Substitutions in a nanobody against a Dyadobacter DUF2642 protein

The target is a DUF2642 domain-containing protein from Dyadobacter.

Target sequence: MSKRLVRISSTQLSAQLQSLVKQEITAVLNNGKTYFGTLASFNENSLVIEDTRSHPHTLVISELYEVVYDANSALNINS

Starting nanobody, numbered sequentially along the chain: QVQLQESGGGLVQAGGSLRLSCAASGRTDSIYFMGWFRQAPGKEREFVATIDLILDETYYTDSVKGRFTISRDNAKNTVYLQMNSLKPDDTAVYYCAAARGSGGGELTESEADYWGQGTQVTVSS

Predicted starting complex, target first:
């Protein structure tokens, strides 16, 4: 299956988070750290990503560089 | 593979209080939202309250604000709905709901992944 990666900058992220709930995403932080998992929840300041071992991670949105997801996978993993 | 069990319903006079409980069992480690809906006779099921189990945020429908409080236990497997100043209009079957994810405030019925069987609350005048 080919991937079609979509990158959402931190400035555009709030408008798109609702559509990403329960989808697999990669969150890239400004410090270069990355988290892969499923978007579980968010508020105006934070989002929660569930990793592949079902462990939640709370990330501060202002510390994000971008979020990446595979548009071809819709609610699927990014392979 | 998640089971929800409500308890605490019953008959109470207007102005009274009840506390509902909902215990989750099974594969609960990916449940991040729990909440309550209610359905009065002849009406559609409506949102009452939800809690985000990770961010610890609560949301309520307007008609219950200030009277109902949702809370949870430390293990995040049981939620409670404390219902005070009950009115006859609160009479309904109350359903516990749980979700693997939600965003932006209240839990929608379509976002709920698991449902309990409901518990009857009847408020007499």
């Amino acid at each position: 299956m080919s991937k079609r990666l979509v990158r959402i900058s931190s400035t555009q992220l709030s408008a798109q988070l609702q559509s990403l709930v329960k989808q697999e995403i990669t969150a890239v932080l400004n410090n270069g750290k990355t988290y892969f998992g499923t978007l579980a929840s968010f508020n105006e300041n934070s989002l929660v990503i569930e990793d592949t071992r079902s462990h939640p991670h709370t990330l501060v949105i202002s510390e994000l560089y971008e979020v990446v997801y595979d548009a071809n996978s819709a609610l699927n993993i990014n392979s | 593979q998640v089971q929800l069990q409500e308890s605490g319903g019953g008959l109470v006079q207007a102005g009274g209080s009840l506390r509902l409980s909902c215990a989750a069992s099974g594969r609960t480690d990916s449940i991040y939202f729990m909440g309550w809906f209610r359905q009065a006779p002849g009406k559609e099921r409506e949102f009452v309250a939800t809690i985000d189990l990770i961010l610890d945020e609560t949301y309520y429908t307007d008609s219950v604000k200030g009277r109902f409080t949702i809370s949870r236990d430390n293990a995040k497997n049981t939620v409670y709905l404390q219902m005070n100043s009950l009115k006859p209009d609160d009479t309904a079957v109350y359903y516990c709901a749980a979700a693997r994810g939600s965003g932006g405030g209240e839990l929608t019925e379509s976002e709920a992944d698991y449902w309990g069987q409901g518990t009857q609350v009847t408020v007499s005048s």

All structures and effects on binding described here are computed, not measured.

Q: What does Gly101Met do in the nanobody's CDR3? The starting design has no reliable placement on the target, so the glycine's contacts are unknown.

A: The variant comes out behind in the prediction, and the start remains the current lead. Its placement is also uncertain, so contacts offer no explanation.

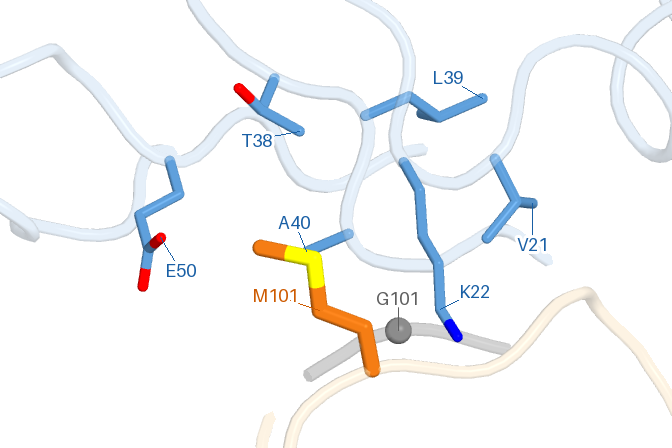
Gly101Met, with the old residue gray and the new one orange, near target Val21, Lys22 and Ala40 in blue. The close-ups each come from a single predicted structure, whose polar contacts are dashed; the text counts only contacts that most of the models share.

Q: How does Leu55Ile fare, at a CDR2 position with no established partners?

A: The predicted effect is negative. Moving the side chain's branch point leaves the binding mode unresolved.

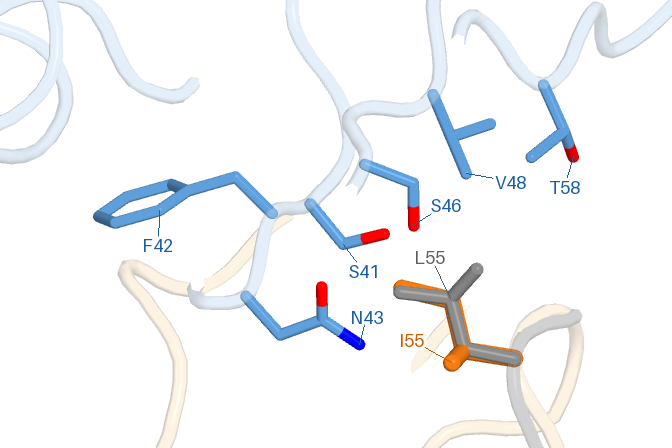
Leu55Ile with target Phe42, Asn43 and Val48.

Q: What if Ser30Tyr in CDR1 joins Leu55Thr and Gly101Glu, all at positions whose contacts are unknown?

A: This variant is predicted to bind more weakly than the start. No dependable pose emerges, and the substitutions cannot be judged separately.

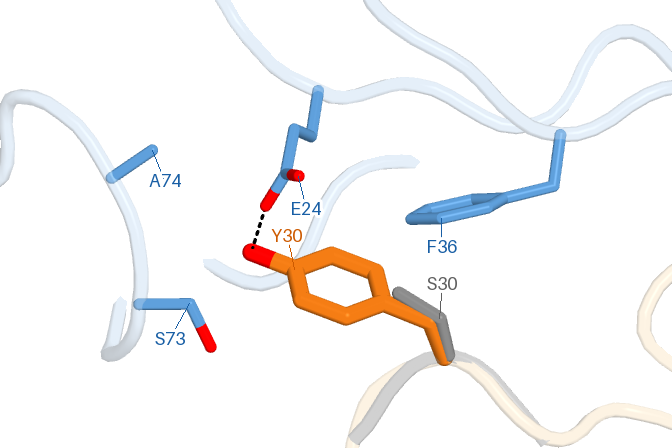
Ser30Tyr with target Glu24 and Phe36, the old binder overlaid on the new pose.

Q: And Ser30Tyr with the CDR3 substitutions Gly101His and Glu111Tyr, again without known contacts?

A: The combination is predicted to destabilize the complex. The added aromatic rings find no clear place on the target.

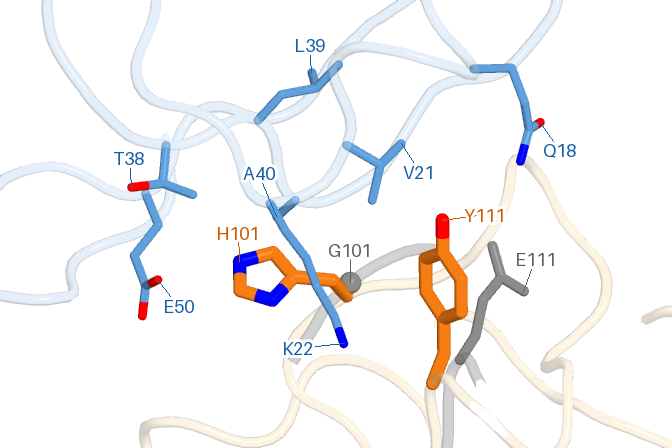
Gly101His and Glu111Tyr with target Gln18, Lys22 and Ala40.

Q: What follows from Tyr32Lys, Leu55Ile and Ser102Ile, one in each CDR of the unplaced starting design?

A: Together they come out behind in the prediction. With the pose still doubtful, the cause is unknown.

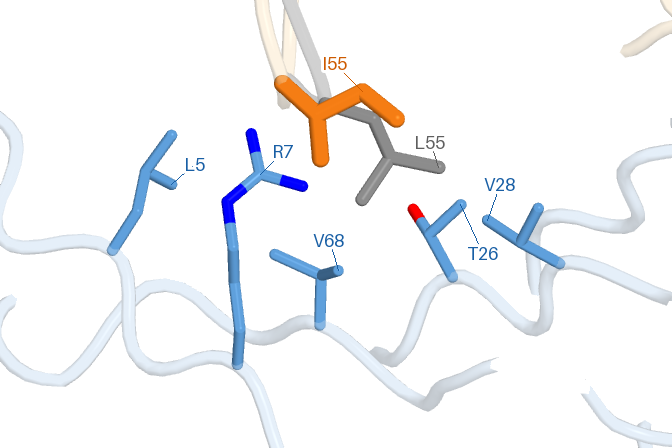
Leu55Ile with target Leu5, Val28 and Val68, the old binder overlaid on the new pose.

Q: Does reversing a CDR1 charge with Asp29Lys matter? The aspartate has no assignable partner.

A: Predicted binding is about unchanged, and the start stays the current lead. The lysine cannot be placed reliably either.

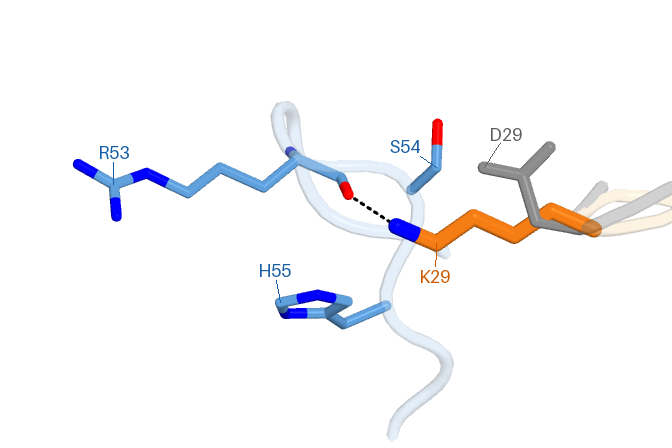
Asp29Lys with target Arg53, Ser54 and His55.

Q: What about Asp52Glu, which lengthens a CDR2 side chain of unknown contacts by one methylene?

A: The variant comes out far ahead in the prediction and becomes the current lead. The nanobody now adopts a well-defined pose, with Glu52 resting against target Ser41 and hydrogen bonding to it. The extra reach probably lets the carboxylate meet a partner that aspartate cannot easily engage.

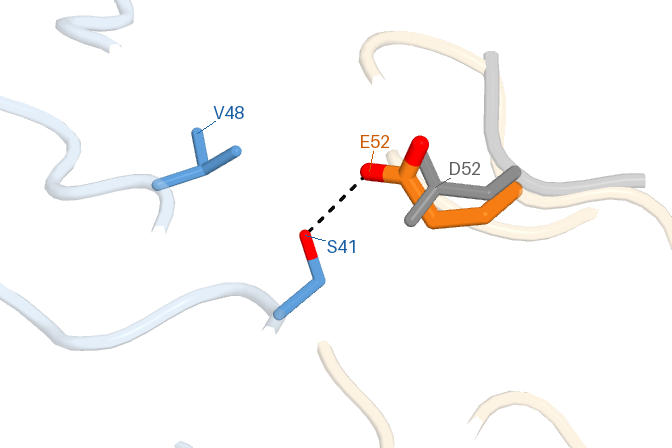
Asp52Glu with target Ser41 and Val48.

Q: With Glu52 in place, what does Gly104Lys do? This CDR3 glycine only grazes target Phe42.

A: The variant is predicted to bind more tightly, and Lys104 is carried forward. It lies against Phe42, forms a salt bridge with target Glu44 and makes a backbone hydrogen bond to target Gln18. Lysine seems to suit this site by offering a hydrocarbon stem to the ring and a positive tip to the acid.

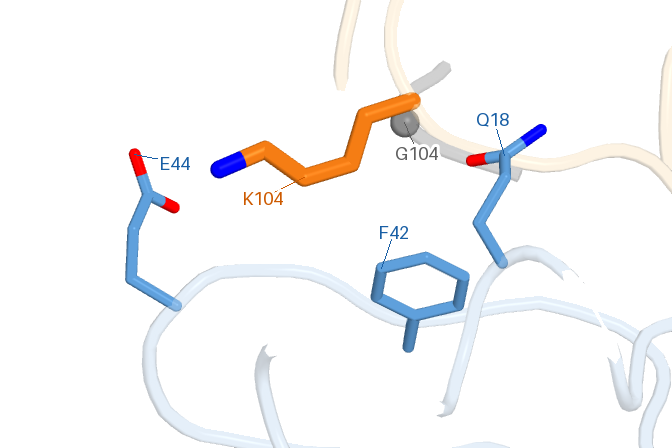
Gly104Lys with target Gln18, Phe42 and Glu44.

Q: What happens with Tyr32Phe in CDR1? The tyrosine sits against target Ala40, Glu50 and Pro56 and hydrogen bonds to Glu50.

A: The predicted effect is strongly negative, so Tyr32 stays. Phenylalanine touches the same residues but loses the hydrogen bond. The hydroxyl therefore appears important, perhaps because a partly covered carboxylate needs a polar partner.

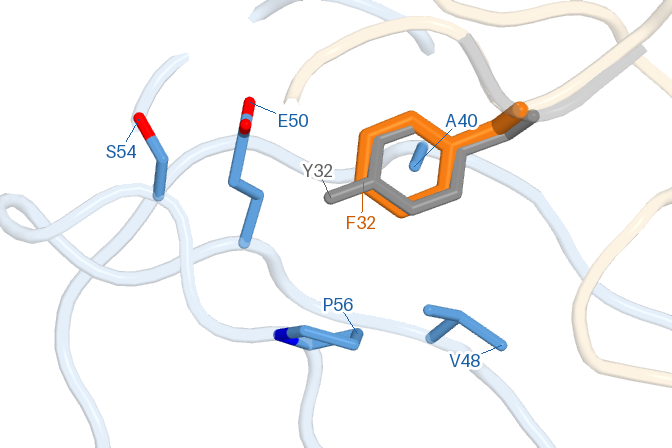
Tyr32Phe with target Ala40, Glu50 and Pro56.

Q: How do Ser102Gly, Glu106Pro and Glu111Asp act together in CDR3? Ser102 shares a main-chain hydrogen bond with the backbone of target Ala40, Glu106 has no lasting contact, and Glu111 makes a backbone hydrogen bond to target Lys22.

A: They are predicted to stabilize the complex, and all three enter the current lead. The backbone bonds persist, and Pro106 gains no steady partner, so contacts do not explain the gain. Glycine and proline may favor the bound loop shape, but no single substitution can be credited.

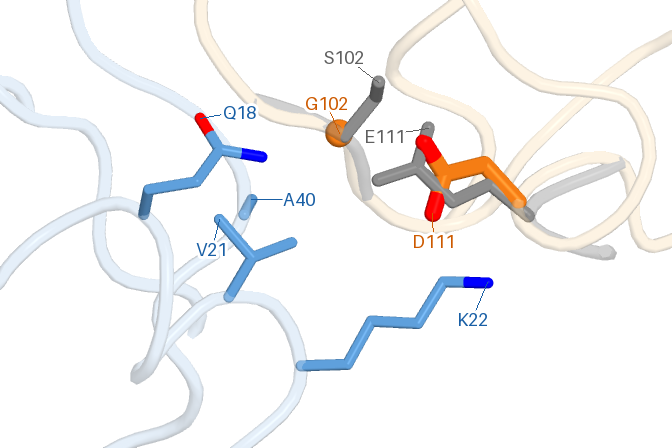
Ser102Gly and Glu111Asp with target Lys22 and Ala40.

Q: What comes of Leu55Ile, Gly102Ser and Ser110Asp? Leu55 nestles against target Phe42, Asn43 and Val48, Gly102 bonds to the target's Ala40 backbone, and Ser110 has no consistent contact.

A: This variant is predicted to bind much more weakly and is dropped. Ile55 keeps only Val48, Ser102 retains the backbone bond, and Asp110 finds no regular partner, while binder Lys104 gains packing against target Glu44. Poorer fit of the β-branched isoleucine is a plausible cause, though the other substitutions may contribute.

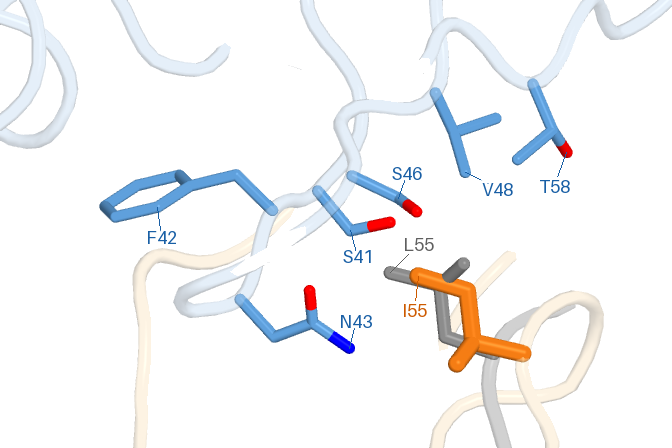
Leu55Ile with target Phe42, Asn43 and Val48.

Q: What is the effect of Asp113Trp, at a CDR3 residue that forms a salt bridge with target Lys22?

A: It is predicted to destabilize the complex greatly, so Asp113 stays. Tryptophan makes no lasting contact. Binder Asp111 takes up a salt bridge with Lys22 but loses its backbone bond there. The bond from Gly102 to target Ala40 and the bridge from Lys104 to target Glu44 also vanish, suggesting a disturbance across the loop.

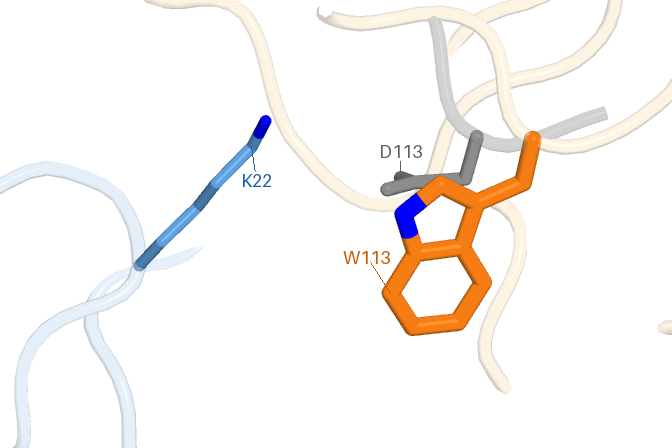
Asp113Trp with target Lys22.

Q: How do Glu57Tyr, Gly103Ser and Lys104Gly fare? Glu57 in CDR2 touches and hydrogen bonds to target Asn43, Gly103 brushes target Gln18, Val21 and Phe42, and Lys104 engages target Gln18, Phe42 and Glu44.

A: The variant comes out far behind the current lead in the prediction, and can no longer be placed reliably. Removing Lys104 likely costs something, but an earlier lead held its pose with Gly104, so the other substitutions probably matter too.

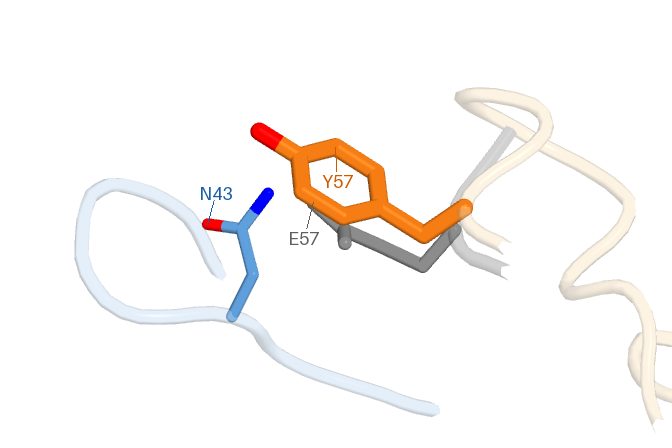
Glu57Tyr with target Asn43, the variant overlaid on the earlier design's pose.

Q: What does Tyr32Trp do, where tyrosine contacts target Ala40 and Pro56 and hydrogen bonds to target Glu50?

A: The predicted effect is large and negative, and Tyr32 is retained. No trustworthy pose remains. The bulkier indole presumably fits poorly and cannot put its hydrogen bond donor where the hydroxyl sits.

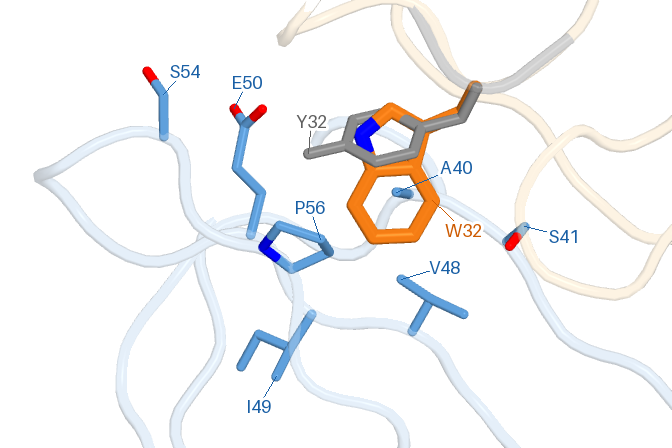
Tyr32Trp with target Ala40, Glu50 and Pro56, the variant overlaid on the earlier design's pose.

Q: And Gly103Asp, at the glycine that lightly touches target Gln18, Val21 and Phe42?

A: The variant is predicted to bind far more weakly and is set aside. Aspartate presses against Gln18, and binder Lys104 loses its backbone hydrogen bond to that residue. A charged side chain may crowd this partly hydrophobic spot and shift the loop.

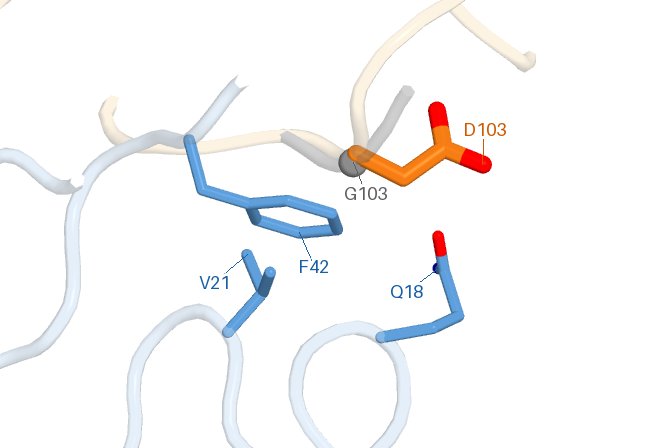
Gly103Asp with target Gln18, Val21 and Phe42.

Q: What does Gly102Asn change, given the glycine's main-chain bond to target Ala40?

A: It comes out far behind in the prediction, so Gly102 stays. Asparagine keeps that bond and adds a backbone hydrogen bond to target Gln18, while binder Asp111 gains a salt bridge with target Lys22. However, binder Arg100 now lies close to Lys22. Repulsion between these positive charges, or loop strain, may outweigh the added contacts.

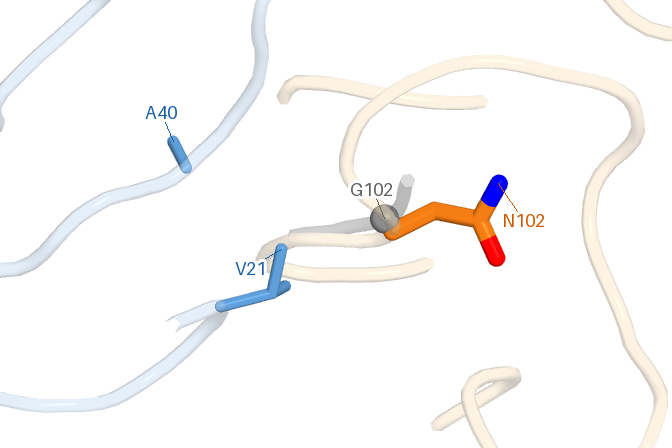
Gly102Asn with target Val21 and Ala40.

The best design overall carries Asp52Glu, Ser102Gly, Gly104Lys, Glu106Pro and Glu111Asp. It is predicted to bind far more tightly than the start, through a confidently modelled interface.

Final sequence: QVQLQESGGGLVQAGGSLRLSCAASGRTDSIYFMGWFRQAPGKEREFVATIELILDETYYTDSVKGRFTISRDNAKNTVYLQMNSLKPDDTAVYYCAAARGGGKGPLTESDADYWGQGTQVTVSS

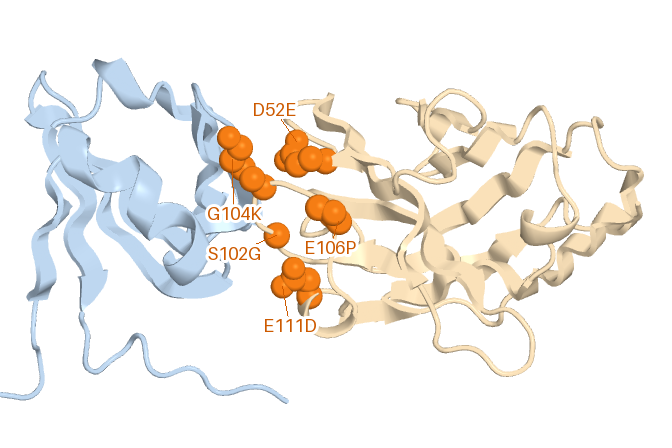
The final complex, with the target pale blue, the binder pale orange and side chains that differ from the start as orange spheres.

The predictions favor a binder that covers the target's strand surface around Ala40, Ser41, Phe42 and Val48 while satisfying nearby polar groups. In CDR2, that means glutamate at 52 to reach target Ser41, hydrophobic Ile54 and Leu55 against target Val48, and Glu57 bonding to target Asn43. In CDR1, Phe33 rests on target Ser41, while Ser30 and Tyr32 hydrogen bond to target Glu50. Of these, Glu52 and Tyr32 have the clearest support from single substitutions.

In CDR3, the predictions favor glycines at 102 and 103, lysine at 104 for target Phe42 and Glu44, and aspartate at 113 for target Lys22, which Asp111 also engages through a backbone bond. They disfavor phenylalanine or tryptophan at 32, asparagine at 102, aspartate at 103, tryptophan at 113 and, less certainly, β-branched residues at 55.